# Mutating a minibinder against peanut Aberrant root formation protein 4

The target was Aberrant root formation protein 4 from Arachis, possibly a single domain of the full protein.

Target sequence: MSSMSGGSETVSFQASETQNTIQRILQSCSKLVEAGDIHESDSTISELVKFLDSLSDAALSDPNNEPAQNDAFDALNEIHQYICSPSLAQEAVDALSFELPKAVSKFAGISNRFLDKAISIIDQFLEKCGPRDMLSILCNTLGYSSNMTKAASYILPPLSGLSKVFTSIKRRHFEQVQVAVPIILNVLKAVALDSDDADDAELESVFHRAVGIANSIYEVCNKLVC

The binder was an 86-residue minibinder.

Starting sequence: MSKKKKKKKKIKKELKKAEKLLKKAEKLLKKIPNKKPKIKASIKLAPIFIAMAFILSKAIESKNFEKEFQEFLKELEKIIEELKKK

Predicted starting complex, target first:
């Protein structure tokens, strides 16, 4: 940690251009949310999503473009650090929680390290928002990601989050489960139909997470039957 | 025995049938020597696992359990027959 005292020989950390852009937009969003300016905060979140989409598109278009890969990963790192901050207001987390999972899930198609980072960001939203609020958000993310070509890679981050949400389900959550499960089923059917185009490791990951969700539901139901 | 306990016993009996079929499918998957056909067969089972769990959650509420469960068993048997042909 660098010192901020005047007159000392403290050297400031220099962030990349991408990290500075992300940090500026995120800080602007936090201010607008705290001020209650919903229209401008929505506009700022849309700007962030468009910037993230441009980064993921560039990295996806050329797997050998190291500058594009580094820019994309820097962006995810900055988002992850921002959401992890204990000083971040809950209102700002809530405002970002609907759109950021969609945007970061697009990065999962780049490589395994991007998949792992997207999952970590969603895990941080899950920690701060809780499984109840995140159930509907992740179902929406899952549906959105499934509309993309080669959906198997893009559904893995929200599906991973959903598997963790379902470890927390109880009998009182069954209304939400009954809404969520048809969405999950339709996505899994679509992936199964298009599986010839998907990577084997991605398909195994989809299968394991789906079985985990089913096991979690089954355990709650079995306790109630026994 | 109360109505609730009789219903729970019936649901438990039907669940054991489904569990046996799923375990049979898993055994057949282990016998497939080629990774690619095994993965494709596994991914076809993913929605069946979720459908079973969903039907269970509906069965607690007693709505449309019999029809939906029979449709689930029919789909599972189709997958098991496909696995046997490997």
């Amino acid at each position: 940690m660098s010192s901020m005292s005047g007159g000392s020989e403290t050297v400031s950390f220099q962030a990349s251009e991408t990290q500075n852009t992300i940090q500026r937009i995120l800080q602007s969003c936090s201010k607008l949310v705290e001020a209650g300016d919903i229209h401008e905060s929505d506009s700022t979140i849309s700007e962030l999503v468009k910037f993230l989409d441009s980064l993921s598109d560039a990295a996806l278009s050329d797997p050998n473009n190291e500058p594009a890969q580094n820019d994309a990963f820097d962006a995810l790192n900055e988002i992850h650090q921002y959401i992890c901050s204990p000083s971040l207001a809950q209102e700002a987390v809530d405002a970002l929680s609907f759109e950021l999972p969609k945007a970061v899930s697009k990065f999962a198609g780049i490589s395994n390290r991007f998949l792992d980072k997207a999952i970590s960001i969603i895990d941080q939203f899950l920690e701060k928002c809780g499984p109840r609020d995140m159930l509907s958000i992740l179902c929406n993310t899952l549906g959105y990601s499934s509309n993309m070509t080669k959906a198997a890679s893009y559904i893995l981050p929200p599906l991973s989050g959903l598997s963790k949400v379902f470890t927390s389900i109880k009998r009182r959550h069954f209304e939400q489960v009954q809404v969520a499960v048809p969405i999950i089923l339709n996505v899994l059917k679509a992936v199964a139909l298009d599986s010839d185009d998907a990577d084997d490791a991605e398909l195994e990951s989809v299968f394991h997470r789906a079985v985990g969700i089913a096991n979690s539901i089954y355990e709650v139901c079995n306790k109630l039957v026994c | 025995m109360s109505k609730k306990k009789k219903k729970k016993k019936k649901i438990k009996k039907e669940l054991k049938k489904a569990e046996k079929l799923l375990k049979k499918a898993e055994k057949l998957l282990k016998k497939i020597p080629n990774k690619k056909p095994k993965i494709k067969a596994s991914i076809k089972l993913a929605p069946i696992f979720i459908a079973m769990a969903f039907i269970l959650s509906k069965a607690i509420e007693s709505k449309n359990f019999e029809k939906e469960f029979q449709e689930f068993l029919k789909e599972l048997e189709k997958i098991i027959e496909e696995l046997k042909k490997k």

The site was a largely helical surface running from target F174 to C226. It offered hydrophobic side chains such as L185, L203, F207 and Y218, alongside an acidic stretch that included D196, D200 and E204. The binder faced it mainly with helix 2.

All structures and effects on binding here were computed, not measured, and reflect how a structure prediction judged each interface. Each mutant was built from the incumbent, the best design up to that point, and compared with it.

## L to V at position 56

Changing L to V at position 56 made predicted affinity fall steeply. In helix 2, L56 had rested against target Y218 and C221, whereas the mutant could not be placed reliably. Valine is shorter and less suited to helices, so lost reach or a weakened helix may have been responsible. The starting design stayed.

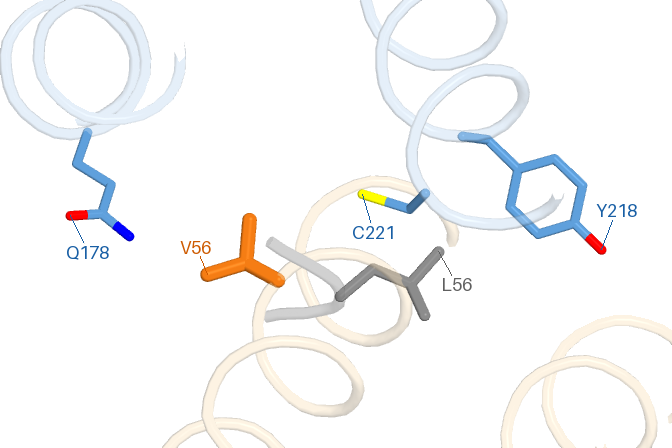
L to V at position 56, overlaid on the earlier pose near target Q178, Y218 and C221, with the old side chain gray, the new one orange and target residues blue. Only one of the repeated predictions is pictured each time, with dashes for its possible hydrogen bonds; the text goes by what most predictions agree on, which may be fewer bonds.

## Positions 15, 43, 49 and 52

This mutant combined L to F at position 15, I to T at 43, F to M at 49 and M to L at 52. It scored far below the incumbent and was dropped.

Binder I43 had covered target L203, V206 and F207, while F49 met F207 and V211, and M52 met Y218. L15, in helix 1, had no consistent contact. Threonine would be small and polar for the greasy patch under position 43, but the mutant's pose was uncertain and no mutation could be singled out.

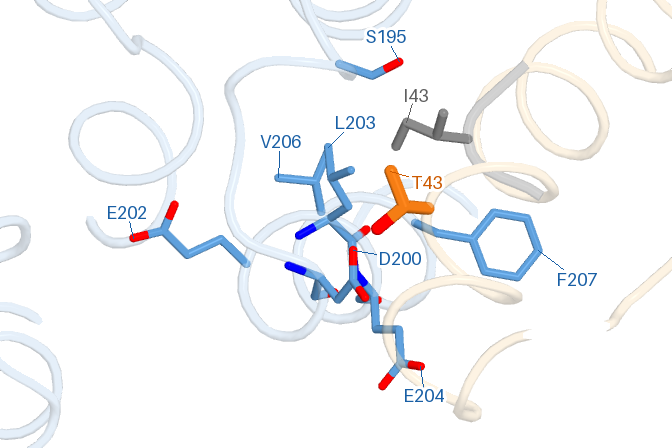
I to T at position 43, overlaid on the earlier pose near target L203, V206 and F207.

## Positions 19, 39, 49 and 54

E to R at position 19, I to V at 39, F to E at 49 and F to L at 54 were together strongly disfavored by the calculation. No dependable complex emerged, and the incumbent remained.

Binder E19 had lacked a stable partner, but I39 had lain along target D200, L203 and E204, and F54 against Q178, V181 and P182. The set trimmed both and put a charge where F49 had met hydrophobic side chains. The individual costs were unresolved.

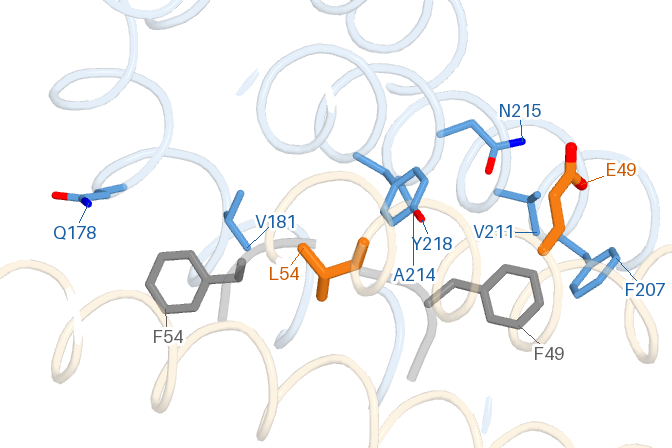
F to E at position 49 and F to L at 54, overlaid on the earlier pose near target Q178, V181, F207 and V211.

## F to D at position 54

With F to D at position 54 alone, the modelled interface deteriorated sharply. The ring's contacts with target Q178, V181 and P182 gave way to an unsettled pose. Aspartate is short and costly to strip of water, which probably made it a poor partner for valine and proline. F54 was retained.

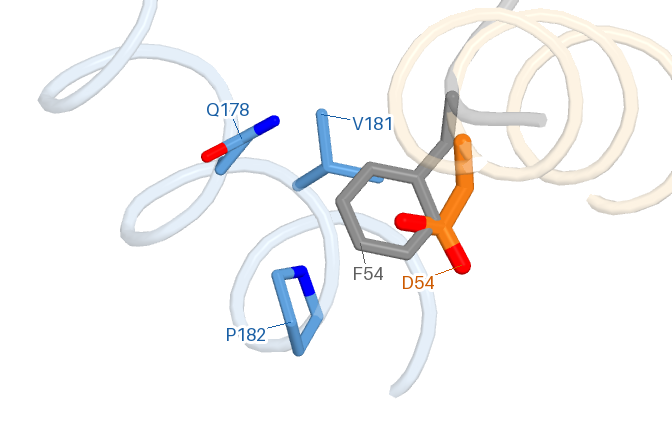
F to D at position 54, with target Q178, V181 and P182.

## Positions 36, 40, 47 and 49

The next mutant carried K to R at position 36, K to L at 40, P to I at 47 and F to K at 49. Predicted affinity rose, and it became the incumbent.

Binder K36 had simply leaned on target D200. R36 formed a salt bridge with it and hydrogen-bonded to the backbone of S195 and A198, as arginine's broad guanidinium group allows. L40 traded the lysine's salt bridge with D196 for nonpolar contact with L203. I47 kept the proline's partners, L188 and K189, and may have steadied helix 2. K49 gave up F207 and V211 and only grazed A214.

Elsewhere, binder A46 gained target A210, while K35 lost its salt bridge to E204, I43 lost V206 and A53 lost A214. Credit belonged to the set as a whole.

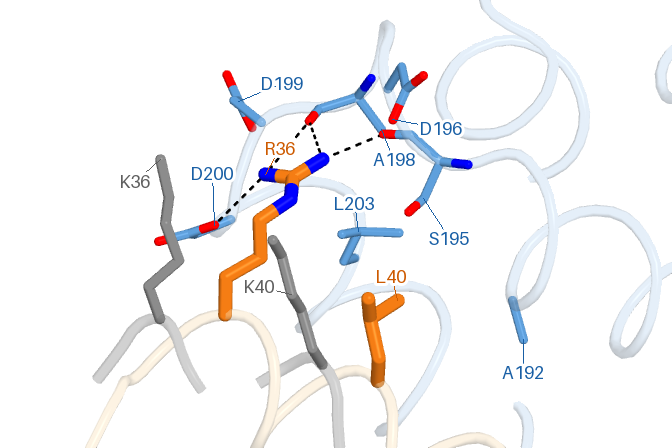
K to R at position 36 and K to L at 40, with target S195, D196, A198, D200 and L203.

## Positions 43, 47, 52 and 57

Combining I to W at position 43, I to K at 47, M to A at 52 and S to V at 57 gave a mutant that scored well below the incumbent. It had no trustworthy placement and was discarded.

Tryptophan might have crowded target L203 and F207, and lysine brought a positive charge toward K189. Alanine lacked the methionine's reach to Y218, and valine replaced a small polar residue beside F174. Any of these could have contributed.

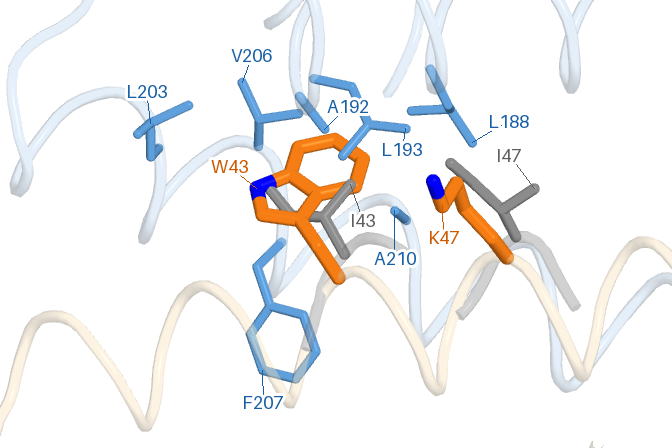
I to W at position 43 and I to K at 47, with target L188, L203 and F207.

## F to L at position 54

On its own, F to L at position 54 left predicted affinity essentially unchanged. Leucine held on to target Q178 and V181 but lost P182. Given the aspartate result, the position appeared to need hydrophobic bulk more than a ring. The incumbent kept F54.

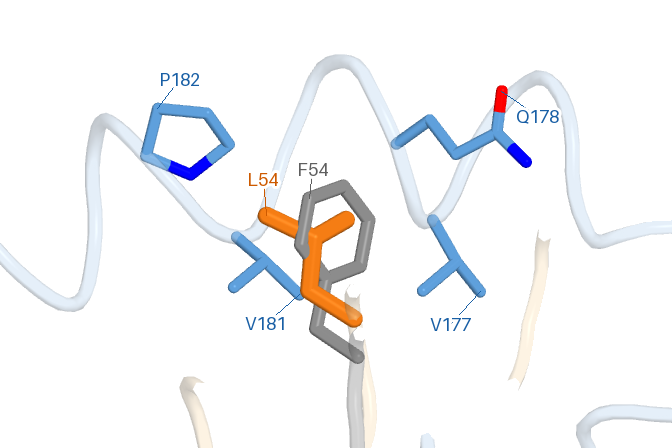
F to L at position 54, with target Q178, V181 and P182.

## Positions 19, 44, 47 and 60

The modelled interface deteriorated badly with E to W at position 19, K to L at 44, I to L at 47 and I to V at 60, and none was kept.

In this incumbent, binder E19 hydrogen-bonded to target Y218, an acceptor role that tryptophan could not fill. I47 sat against L188 and K189, while K44 and I60 only brushed A192 and L224, respectively. The mutant's position was too uncertain to show which change mattered.

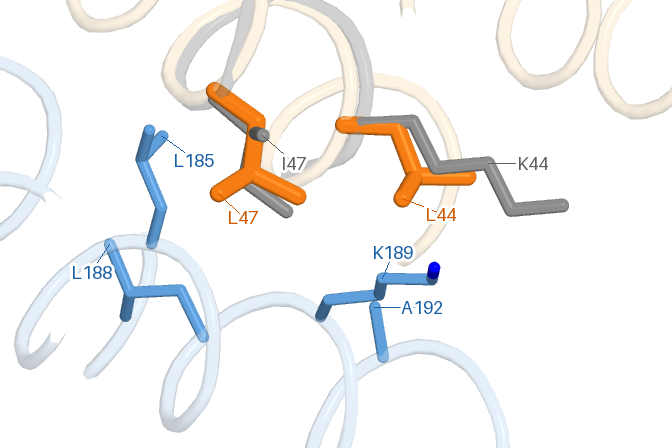
I to L at position 47 and K to L at 44, with target L188, K189 and A192.

## S to G at position 42

S to G at position 42 was favored by the calculation and carried forward. The serine had pressed against target F207, which glycine only skimmed. Binder K35 regained its salt bridge with E204, and K49 settled against A214. Removing the side chain may have let helix 2 seat better over F207, despite glycine's usual cost to helix stability.

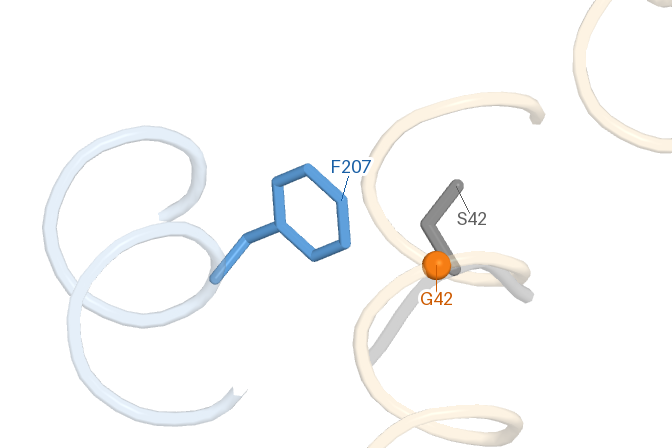
S to G at position 42, with target F207.

## Q to N at position 70

The mutant with Q to N at position 70 scored level with the incumbent and was not adopted. Neither amide made lasting target contact from helix 3, consistent with a position outside the interface.

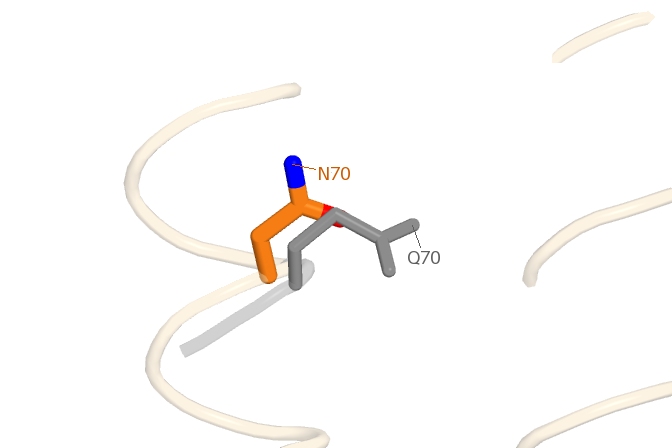
Q to N at position 70, with no target residue near enough to be drawn.

## Positions 8, 35, 39 and 46

K to S at position 8, K to E at 35, I to R at 39 and A to H at 46 together lowered predicted affinity greatly. The binding mode was left undefined, and the incumbent stood.

Binder K8 had only lightly touched target L224, V225 and C226. Glutamate at 35 would face a like charge at E204, arginine removed the isoleucine lying on L203 and E204, and histidine added bulk where alanine fitted against A210 and V211. These were plausible costs, though none was isolated.

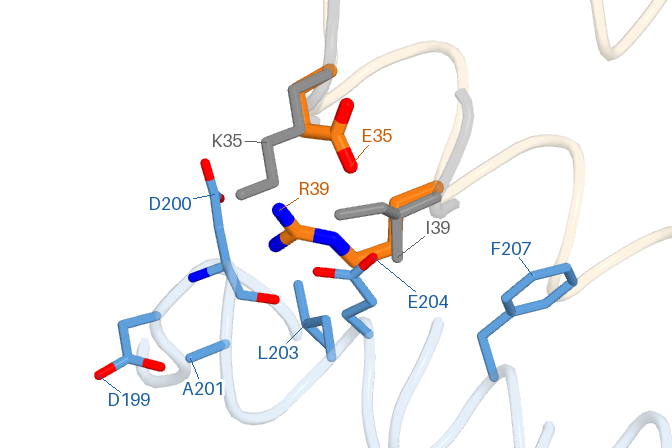
I to R at position 39 and K to E at 35, overlaid on the earlier pose near target D200, L203 and E204.

## S to H at position 57

S to H at position 57 scored far below the incumbent. Serine had contacted target F174 and hydrogen-bonded to Q178. Histidine kept F174 and reached L224, but the hydrogen bond disappeared. A small hydroxyl-bearing residue seemed to suit this spot better than a ring, and S57 stayed.

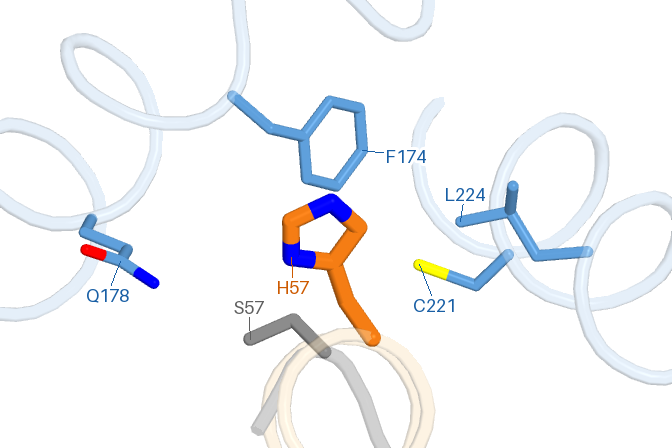
S to H at position 57, with target F174, Q178 and L224.

## I to R at position 11

Predicted affinity fell with I to R at position 11. In helix 1, isoleucine had nestled against target V225. Arginine made only glancing contact, and binder K12 lost C226. The valine apparently preferred a nonpolar neighbor, so I11 remained.

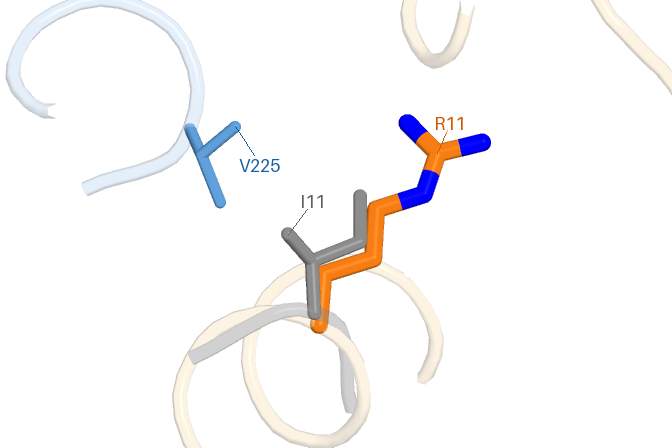
I to R at position 11, with target V225.

## Positions 15, 39, 40 and 43

The calculation heavily disfavored the combination of L to F at position 15, I to S at 39, L to N at 40 and I to R at 43. It yielded no credible pose and was set aside.

Binder I39, L40 and I43 had surrounded target L203, with I43 also covering F207. Making them all polar probably dismantled that cluster, although enlarging L15, which by then met Y218, could also have hurt.

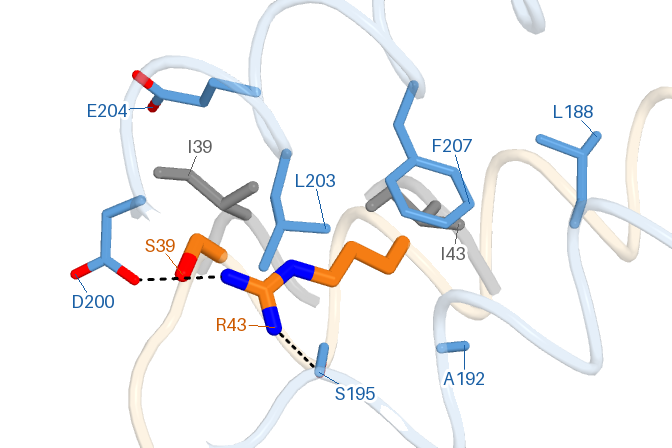
I to R at position 43 and I to S at 39, with target L203, E204 and F207.

## Positions 36, 46, 51 and 57

With R to M at position 36, A to E at 46, A to N at 51 and S to T at 57, the mutant scored far lower and had no well-defined pose. The incumbent was kept.

Methionine could not reproduce the arginine's bonds to target S195, A198 and D200. Glutamate put a charge against A210 and V211, and asparagine a polar group near L185. Threonine preserved the hydroxyl used with Q178 but added a branch. Their effects could not be separated.

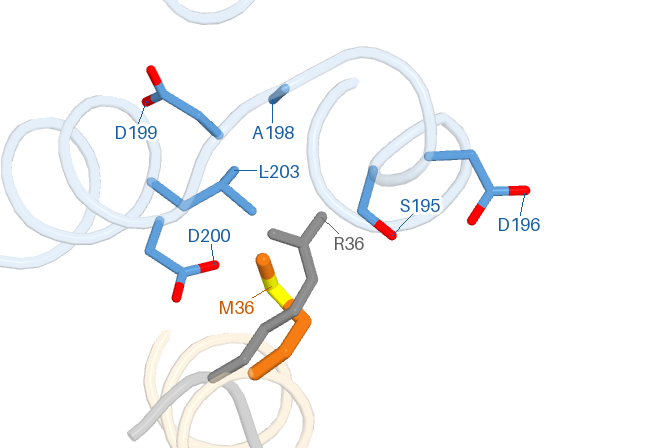
R to M at position 36, with target S195, A198 and D200.

## A to G at position 53

A to G at position 53 improved the modelled interface, and the mutant became the incumbent. Alanine had sat against target I217 and C221, which glycine only brushed. Binder I50 gained I213, while L15 lost Y218 and K35 again lost E204. A closer fit of helix 2 was possible, but the contacts did not clearly explain the gain.

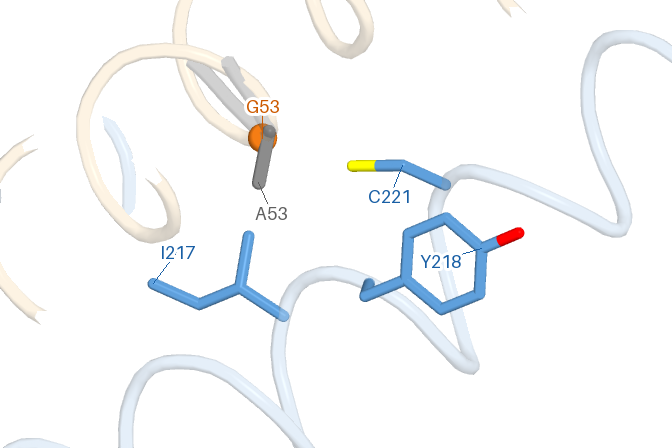
A to G at position 53, with target I217, Y218 and C221.

## What the predictions favored

That mutant was the best overall, scoring far above the start with a confidently modelled interface. It carried R36, L40, G42, I47, K49 and G53.

Final sequence: MSKKKKKKKKIKKELKKAEKLLKKAEKLLKKIPNKRPKILAGIKLAIIKIAMGFILSKAIESKNFEKEFQEFLKELEKIIEELKKK

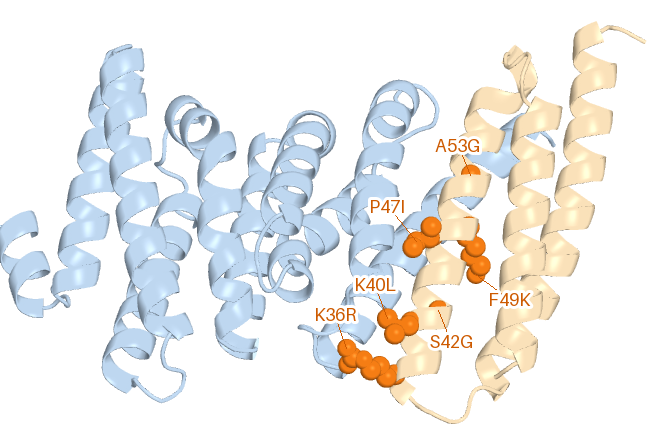
The final complex, with the target pale blue, the binder pale orange and side chains that differ from the start as orange spheres.

The predictions favored a hydrophobic face along helix 2. Binder I39, L40 and I43 gathered around target L203, I47 met L188 and K189, I50 met L185, I213 and A214, and M52 met Y218. Position 54 accepted phenylalanine or leucine, position 56 preferred leucine to valine, and I11 suited target V225. Small residues fitted at other points, with glycine favored at 42 and 53 and alanine retained at 46.

Polar contacts lay at the edges: binder R36 with the target loop and D200, S57 with Q178, and E19 with Y218. Of these, only position 57 was tested alone.

The calculations argued against aspartate at 54, arginine at 11, valine at 56 and histidine at 57. Less directly, since those mutations came in groups, they discouraged polar residues in the cluster around target L203 and bulk at binder position 46.